Designing a minibinder against a DUF4186 domain-containing protein

This site asks a binder to cover aromatic rings while accommodating the lysines and arginines around them. Much of the surface is loop, with backbone groups available for hydrogen bonding, so greasy and polar chemistry must fit side by side.

Target: MTADDEQQWIAETLTRLQHSAFRAKFVLTDKDRAYARVKGKATIDRHAHEMLRERVGAAEPKNDGKQTPWRGHPVFTSQHATATCCRGCIEKWHHIPKGRELTEAEVNRLADLVMAWIERDLINHPAR

Starting binder, a helical protein of 64 residues: MDEEIIEILKKFIKRVNGDEDDLDQLKYNLAEEGVTTIEGIINWLHSLNPDMSRILKEVVEEFR

In silico complex, binder last:
């Protein structure tokens, strides 16, 4: 996948998610925005990859991965906003089947979506 | 968790256009944080998302 193809997929996916009243209501708290700004993009991106692999990446994660916290880290909020929070959500919204391990390419693509959402939230809510 | 509270959460999730996976994750998170009362849930949600908390309050008022 080229960088232009990925950027187009991200833009289209974020648009689809905004049509969901539920997904559209998620925003970062001020605490999570501050944390993301202090840690920086590279650190939060690493966290996104780790959390996707560890929490939802297995072929059969515990409770279908339905254990993503609603608070406590900007990646967690983004996972709910981008429907990357459990395998059912990932299958429904991103067409990646349950029942098998996420591939490295799939983890990278979902993490990039998670990061794009966080960056958009930070841009829309500048530091005061 | 009380069956009445579960019914309120079902109505809330439907009101915000969530699905069964969203409801399951909400219930799991409330249990993990030990939040067991409707007032507790409203306050918990307000700290994260005041708009969703307002909607939950509306559902609670309609439920009585």
């Amino acid at each position: 996948m080229t960088a232009d193809d990925e950027q187009q997929w991200i833009a289209e996916t974020l648009t689809r998610l905004q049509h969901s009243a539920f997904r559209a209501k998620f925003v970062l708290t001020d605490k999570d925005r501050a944390y993301a700004r202090v840690k920086g993009k590279a650190t939060i991106d690493r966290h996104a990859h780790e959390m996707l692999r560890e929490r939802v990446g297995a072929a059969e994660p515990k409770n279908d991965g339905k254990q993503t916290p609603w608070r406590g880290h900007p990646v967690f909020t983004s996972q709910h906003a981008t429907a990357t929070c459990c395998r059912g959500c990932i299958e429904k919204w991103h067409h990646i089947p349950k029942g098998r391990e996420l591939t490295e390419a799939e983890v990278n693509r979902l993490a990039d979506l998670v990061m794009a959402w966080i960056e958009r939230d930070l841009i829309n809510h500048p530091a005061r | 968790m009380d069956e009445e509270i579960i019914e309120i959460l079902k109505k809330f999730i439907k009101r915000v256009n969530g699905d069964e996976d969203d409801l399951d994750q909400l219930k799991y998170n409330l249990a993990e944080e030990g939040v067991t009362t409707i007032e507790g849930i409203i306050n918990w949600l307000h700290s994260l998302n005041p708009d969703m908390s307002r909607i939950l309050k509306e559902v609670v008022e309609e439920f009585r």

All structures and outcomes here are computed, so each effect on binding is a model's inference and not a measurement. Substitutions are always in the binder, and each mutant is built on and compared with the template, the best design up to that point.

1. Is Thr36Ser + Leu48Val + Met52Phe harmful or helpful? Loop residue Thr36 has no steady contact, Leu48 in helix 3 touches target Arg71, and Met52 in helix 4 lies against target Phe22, Lys25, Phe26 and Trp70. Helpful, the prediction says, and this mutant becomes the template. Val48 meets target Phe26 and Trp70, Phe52 keeps the methionine's partners, and Ser36 stays out of contact. A ring may suit this aromatic cluster, though the three effects cannot be separated.

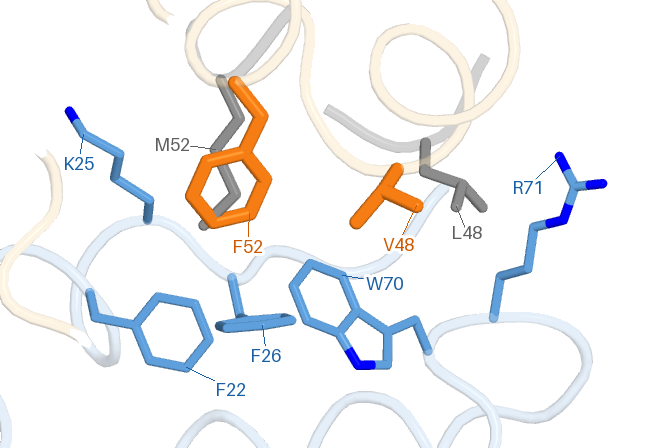
Met52Phe and Leu48Val near target Phe22, Lys25, Phe26, Trp70 and Arg71, with old side chains gray, new ones orange and target residues blue. These views use one predicted model apiece and draw its polar contacts as dashes; the description keeps to bonds found in a majority of the models.

2. Does Gln25Tyr + Tyr28His + Asn49Gln strengthen the binder's hold? In helix 2, Gln25 touches target Lys66, His80 and Cys85 and hydrogen-bonds to the Thr68 backbone, while Tyr28 rests on target Gln67. Loop residue Asn49 bonds to the target's Lys25 backbone. No, predicted binding gets far weaker. The model cannot place this mutant reliably, so its contacts are unknown. Tyrosine may be too bulky for the glutamine's niche, but any of the three could be responsible.

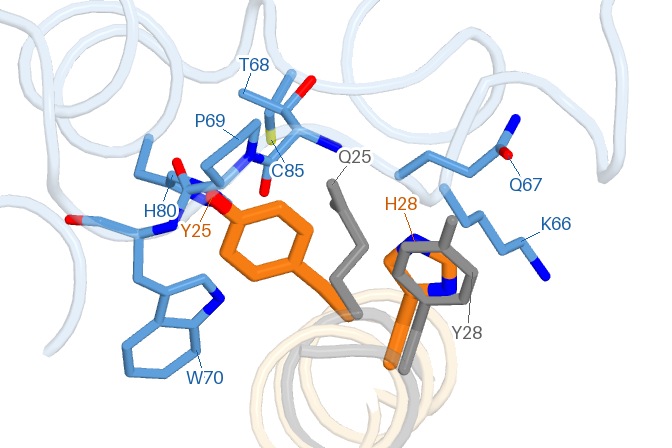
Gln25Tyr and Tyr28His, overlaid on the template's pose, near target Lys66, Gln67, Thr68, His80 and Cys85.

3. Does Asn17Gly + Asn29Thr + Val60Ile make the association less stable? Loop residue Asn17 touches target Ala21, Asn29 in helix 2 bonds to the backbone of target Thr68 and Trp70, and Val60 in helix 4 has no lasting contact. No, computed stability is about the same, and the template stays. Thr29 keeps only the Trp70 bond, Gly17 grazes target Phe22, and Ile60 remains uninvolved. A new contact between binder Ile13 and target Trp70 may offset the losses.

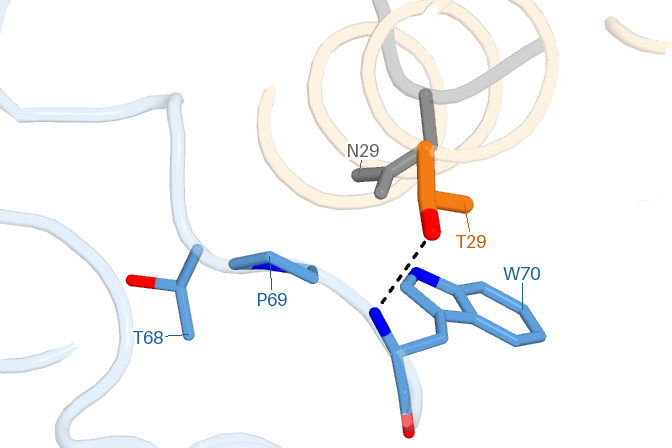
Asn29Thr beside target Thr68, Pro69 and Trp70.

4. Does Leu45Phe make the binder stick better? Leu45, in helix 3, sits against target Trp70. No, predicted binding is worse. Phe45 still meets that ring, but binder Gln25 loses target His80 and binder Trp44 loses target Arg71. The larger side chain probably disturbs the fit of its neighbours.

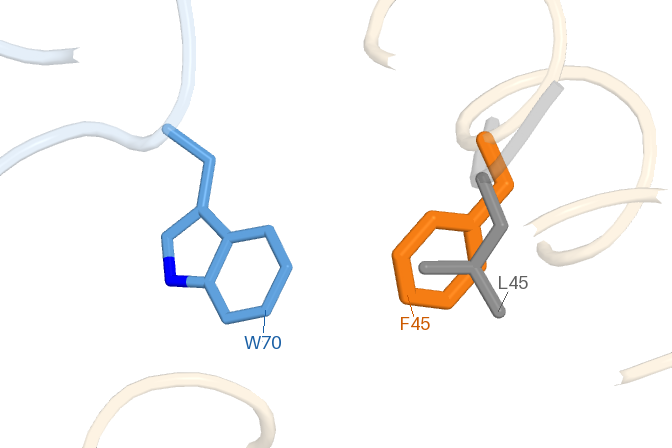
Leu45Phe beside target Trp70.

5. Does Val16Leu harm or help? Val16, in helix 1, touches target Phe22 and shares a backbone-to-backbone hydrogen bond with it. It helps in the model and is carried forward. Leu16 keeps both interactions and also reaches target Ala21 and Lys25. The longer side chain likely covers more nonpolar surface, including the lysine's hydrocarbon stem.

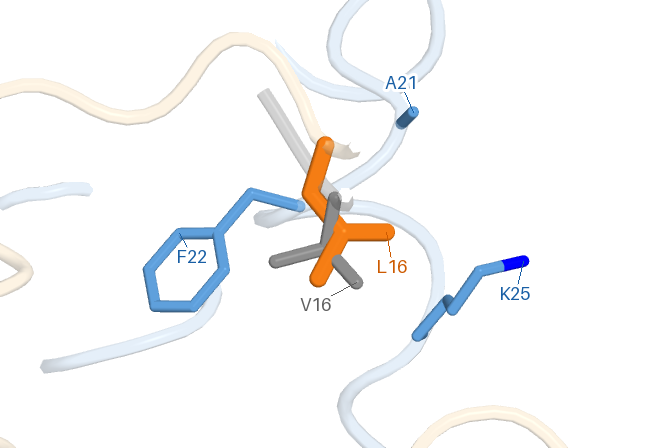
Val16Leu with target Ala21, Phe22 and Lys25.

6. Does Tyr28Trp tighten the hold on the target? Tyr28 lies along Gln67 in a target loop. Yes, it strengthens predicted binding and joins the template. Trp28 spans target Gln67 and Pro69, and binder Gln25 now bonds to the backbone of target Thr68 and Cys85. The broader ring may seat helix 2 better against this loop.

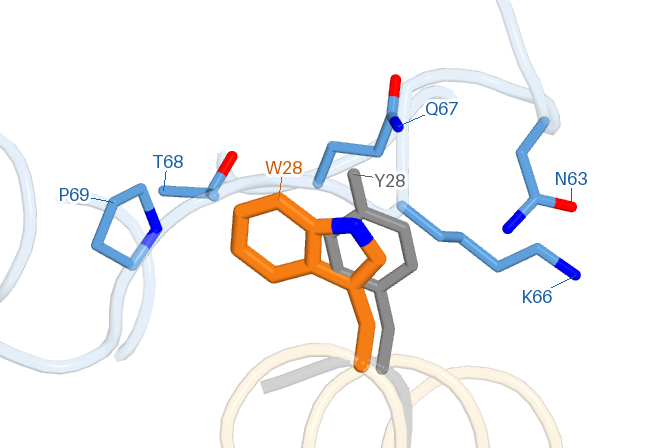
Tyr28Trp along the target loop containing Lys66, Gln67 and Pro69.

7. Does Trp44Ile destabilize the association? Trp44, in helix 3, leans on target Trp70. Yes, the modelled association becomes far less stable. Ile44 loses Trp70 and only brushes target Arg71. A short, branched side chain apparently cannot replace the reach and flat face of a ring.

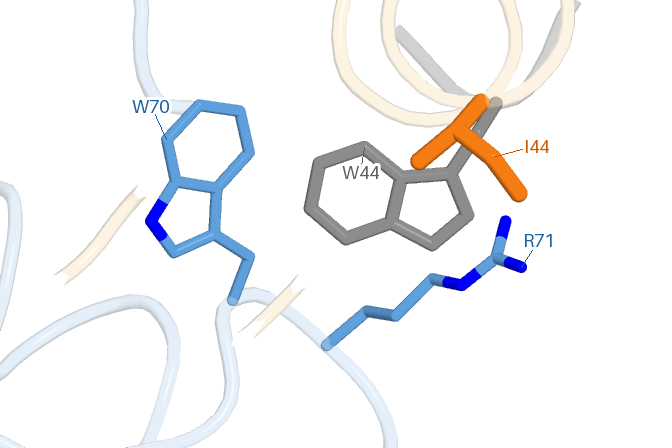
Trp44Ile near target Trp70 and Arg71.

8. Does the binder stick better with Gln25Val + Leu26Phe + Leu45Val? Gln25 holds two hydrogen bonds to the target backbone, while Leu26 in helix 2 and Leu45 both touch target Trp70. No, binding is expected to be worse. Val25 contacts only target Cys86, Phe26 stays on Trp70, and Val45 falls out of steady contact. Valine's side chain cannot hydrogen-bond, so the lost bonds and thinner packing plausibly share the blame.

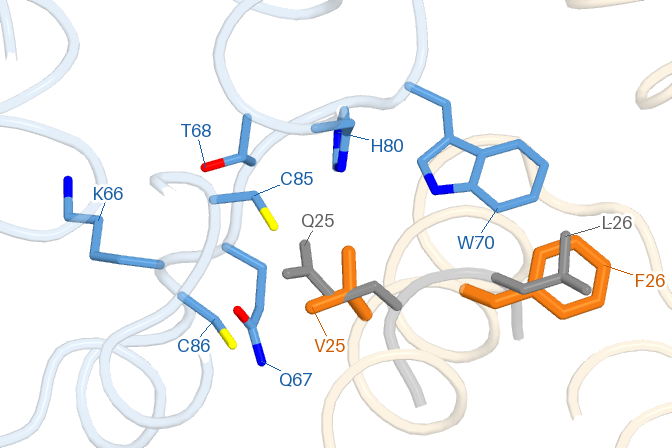
Gln25Val and Leu26Phe near target Lys66, Thr68, Trp70, His80, Cys85 and Cys86.

9. Is Gln25Arg harmful or helpful on its own? Besides its backbone bonds, the glutamine nestles among target Lys66, His80 and Cys85. Very harmful, by prediction. Arg25 bonds to His80 but gives up both backbone bonds and brings positive charge close to target Arg23. Together with the tyrosine and valine mutants, this suggests a niche suited to glutamine's size and neutral amide.

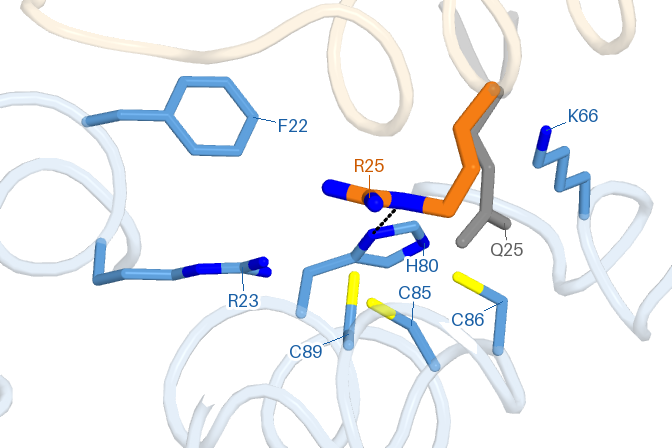
Gln25Arg among target Arg23, Lys66, His80, Cys85 and Cys86.

10. Does Leu16Lys + Asp51Glu + Ile55Val strengthen the binder's grip? All three original residues touch target Lys25, the latter two from helix 4. No, computed binding gets weaker. Glu51 keeps that contact, but Lys16 and Val55 both lose it, although Lys16 retains target Ala21 and Phe22. Uncovering the target lysine's stem, with another positive charge nearby, is a likely cost.

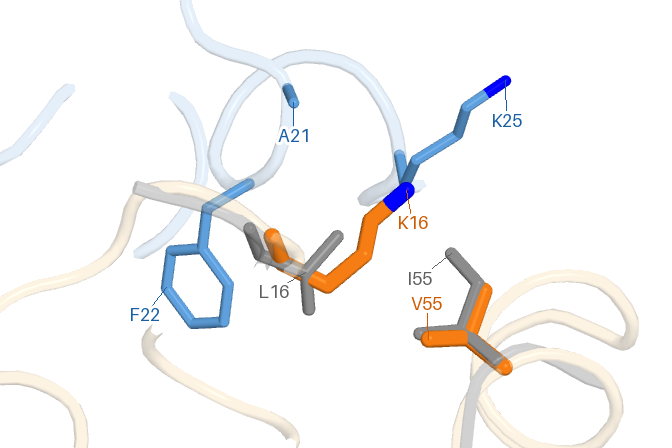
Leu16Lys and Ile55Val near target Ala21, Phe22 and Lys25.

11. Does Phe52Trp make the complex less stable? Phe52 sits among target Phe22, Lys25, Phe26 and Trp70. Yes, predicted stability falls. Trp52 has the same partners, but binder Gln25 loses both backbone bonds and binder Arg54 comes near the like-charged target Lys25. The double ring may be too large, shifting the binder enough to disturb distant contacts.

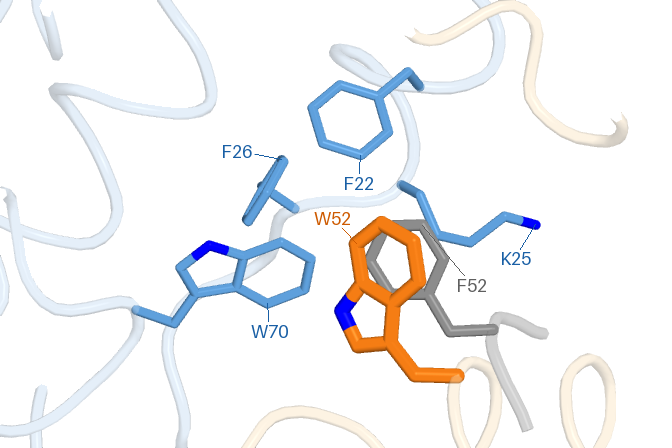
Phe52Trp among target Phe22, Lys25, Phe26 and Trp70.

12. Would Asp24Trp + Ile55Asp make the binder stick better? Asp24, in helix 2, forms a salt bridge with target Lys66, and Ile55 rests on target Lys25. No, modelled binding worsens. Trp24 touches target Asn63 and Lys66 without the charge pairing, while Asp55 gains a salt bridge to target Lys25. That new pair may not repay the lost bridge and nonpolar packing, though neither substitution is tested alone.

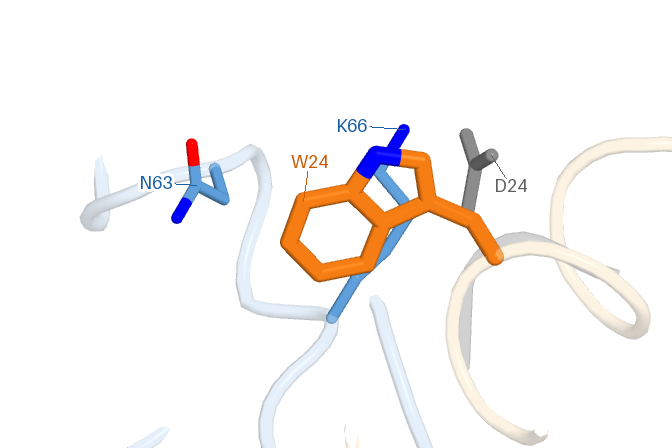
Asp24Trp beside target Asn63 and Lys66.

13. Is Ser47Glu a harm or a help? Ser47, in helix 3, hydrogen-bonds to target Arg71. Neither, the prediction suggests, so serine stays. Glu47 forms a salt bridge with the same arginine. Trading one polar interaction for another may gain little where water competes for both.

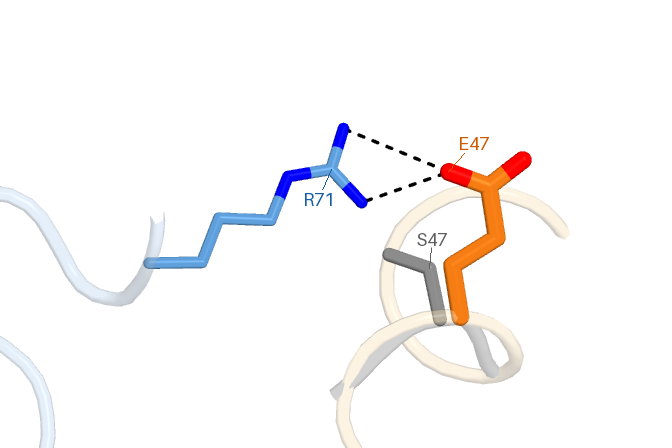
Ser47Glu beside target Arg71.

14. Does Leu45Glu + Phe52Thr strengthen the hold on the target? Both original residues contact target Trp70, and Phe52 also meets target Phe22, Lys25 and Phe26. No, predicted binding is far weaker. The binder adopts a different pose, with Glu45 paired to target Lys25 and Thr52 scarcely reaching that lysine. Making both positions polar probably removes the greasy surface that anchors it.

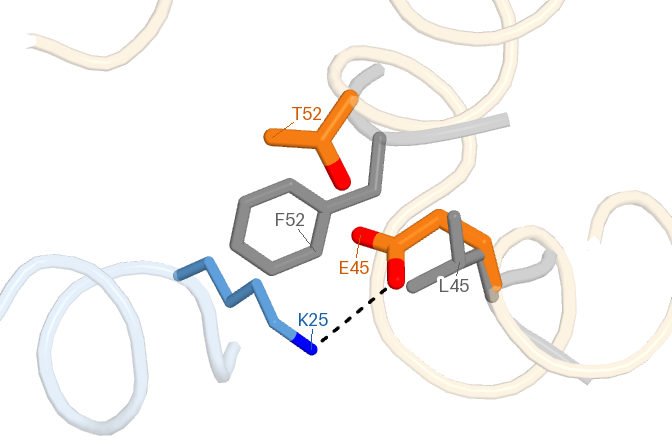
Phe52Thr and Leu45Glu near target Lys25, with the template overlaid on the mutant's pose.

15. Does Trp44Phe + Asn49Ser make the association less stable? Trp44 contacts target Trp70, and Asn49 bonds to the backbone of target Lys25. No, the computed association becomes more stable, and this is the new template. Phe44 touches target Trp70 and Arg71, and Ser49 preserves the bond. Unlike isoleucine, phenylalanine keeps a ring at position 44, which may matter, although the gain belongs to the pair.

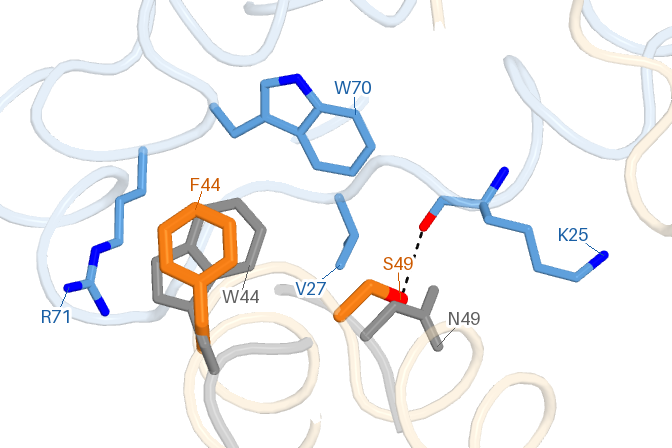
Trp44Phe and Asn49Ser near target Lys25, Val27, Trp70 and Arg71.

16. Does Gly18Ala help the binder stick? Gly18, in the loop after helix 1, only skims target Phe22. No, predicted binding stays roughly where it was, and glycine is kept. Ala18 rests on Phe22 and a few contacts appear elsewhere, but they do not explain the unchanged result.

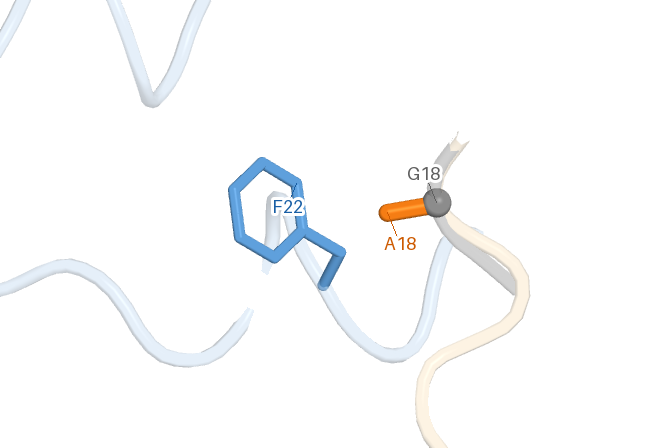
Gly18Ala beside target Phe22.

17. Is Asp22Met harmful or helpful? Asp22, in helix 2, touches target Phe22 and forms a salt bridge with target Arg23. Strongly harmful, according to the model. Met22 touches both residues but cannot balance the arginine's charge. Here the charge pairing seems to matter much more than added nonpolar surface.

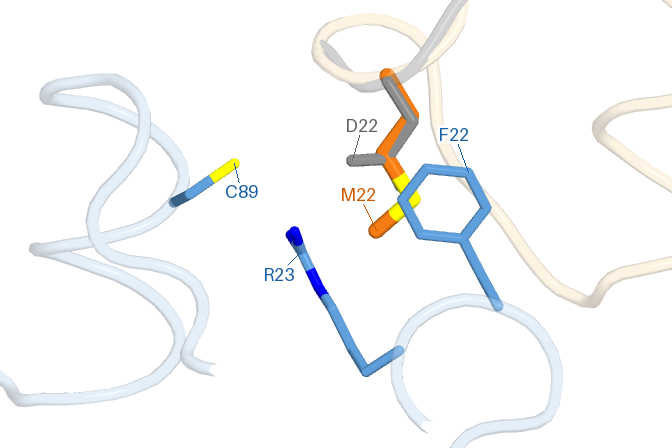
Asp22Met near target Phe22, Arg23 and Cys89.

The best design overall is mutant 15, carrying Val16Leu + Tyr28Trp + Thr36Ser + Trp44Phe + Leu48Val + Asn49Ser + Met52Phe. It is predicted to bind far better than the starting binder, with a confidently modelled interface.

Final binder: MDEEIIEILKKFIKRLNGDEDDLDQLKWNLAEEGVSTIEGIINFLHSVSPDFSRILKEVVEEFR

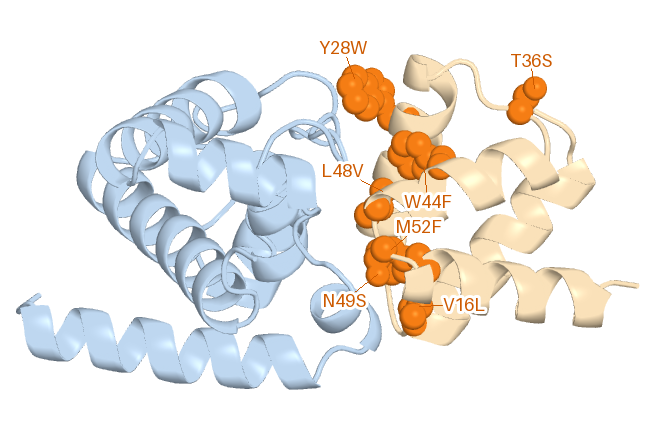
The final complex, with the target pale blue, the binder pale orange and side chains that differ from the start as orange spheres.

The predictions favor a closely fitted nonpolar face over target Phe22, Phe26, Trp70 and the stem of Lys25. The binder supplies it with leucines at 16, 26 and 45, phenylalanines at 44 and 52, Val48 and Ile55. Size matters: phenylalanine at 45 and tryptophan at 52 fare worse, and isoleucine at 44 far worse. Against the target's Gln67 loop, position 28 prefers tryptophan to tyrosine.

Around that face, the predictions favor neutral polar side chains that bond to the target backbone, especially binder Gln25, accompanied by Asn29 and Ser49. They also favor keeping binder Asp22 opposite target Arg23 and, less certainly, binder Asp24 opposite target Lys66. Binder positions 18 and 47 tolerate the substitutions tried without benefit. The changes to avoid are replacing Gln25, particularly with a positive residue, removing the charge at 22, and making the nonpolar face polar, even for a new salt bridge.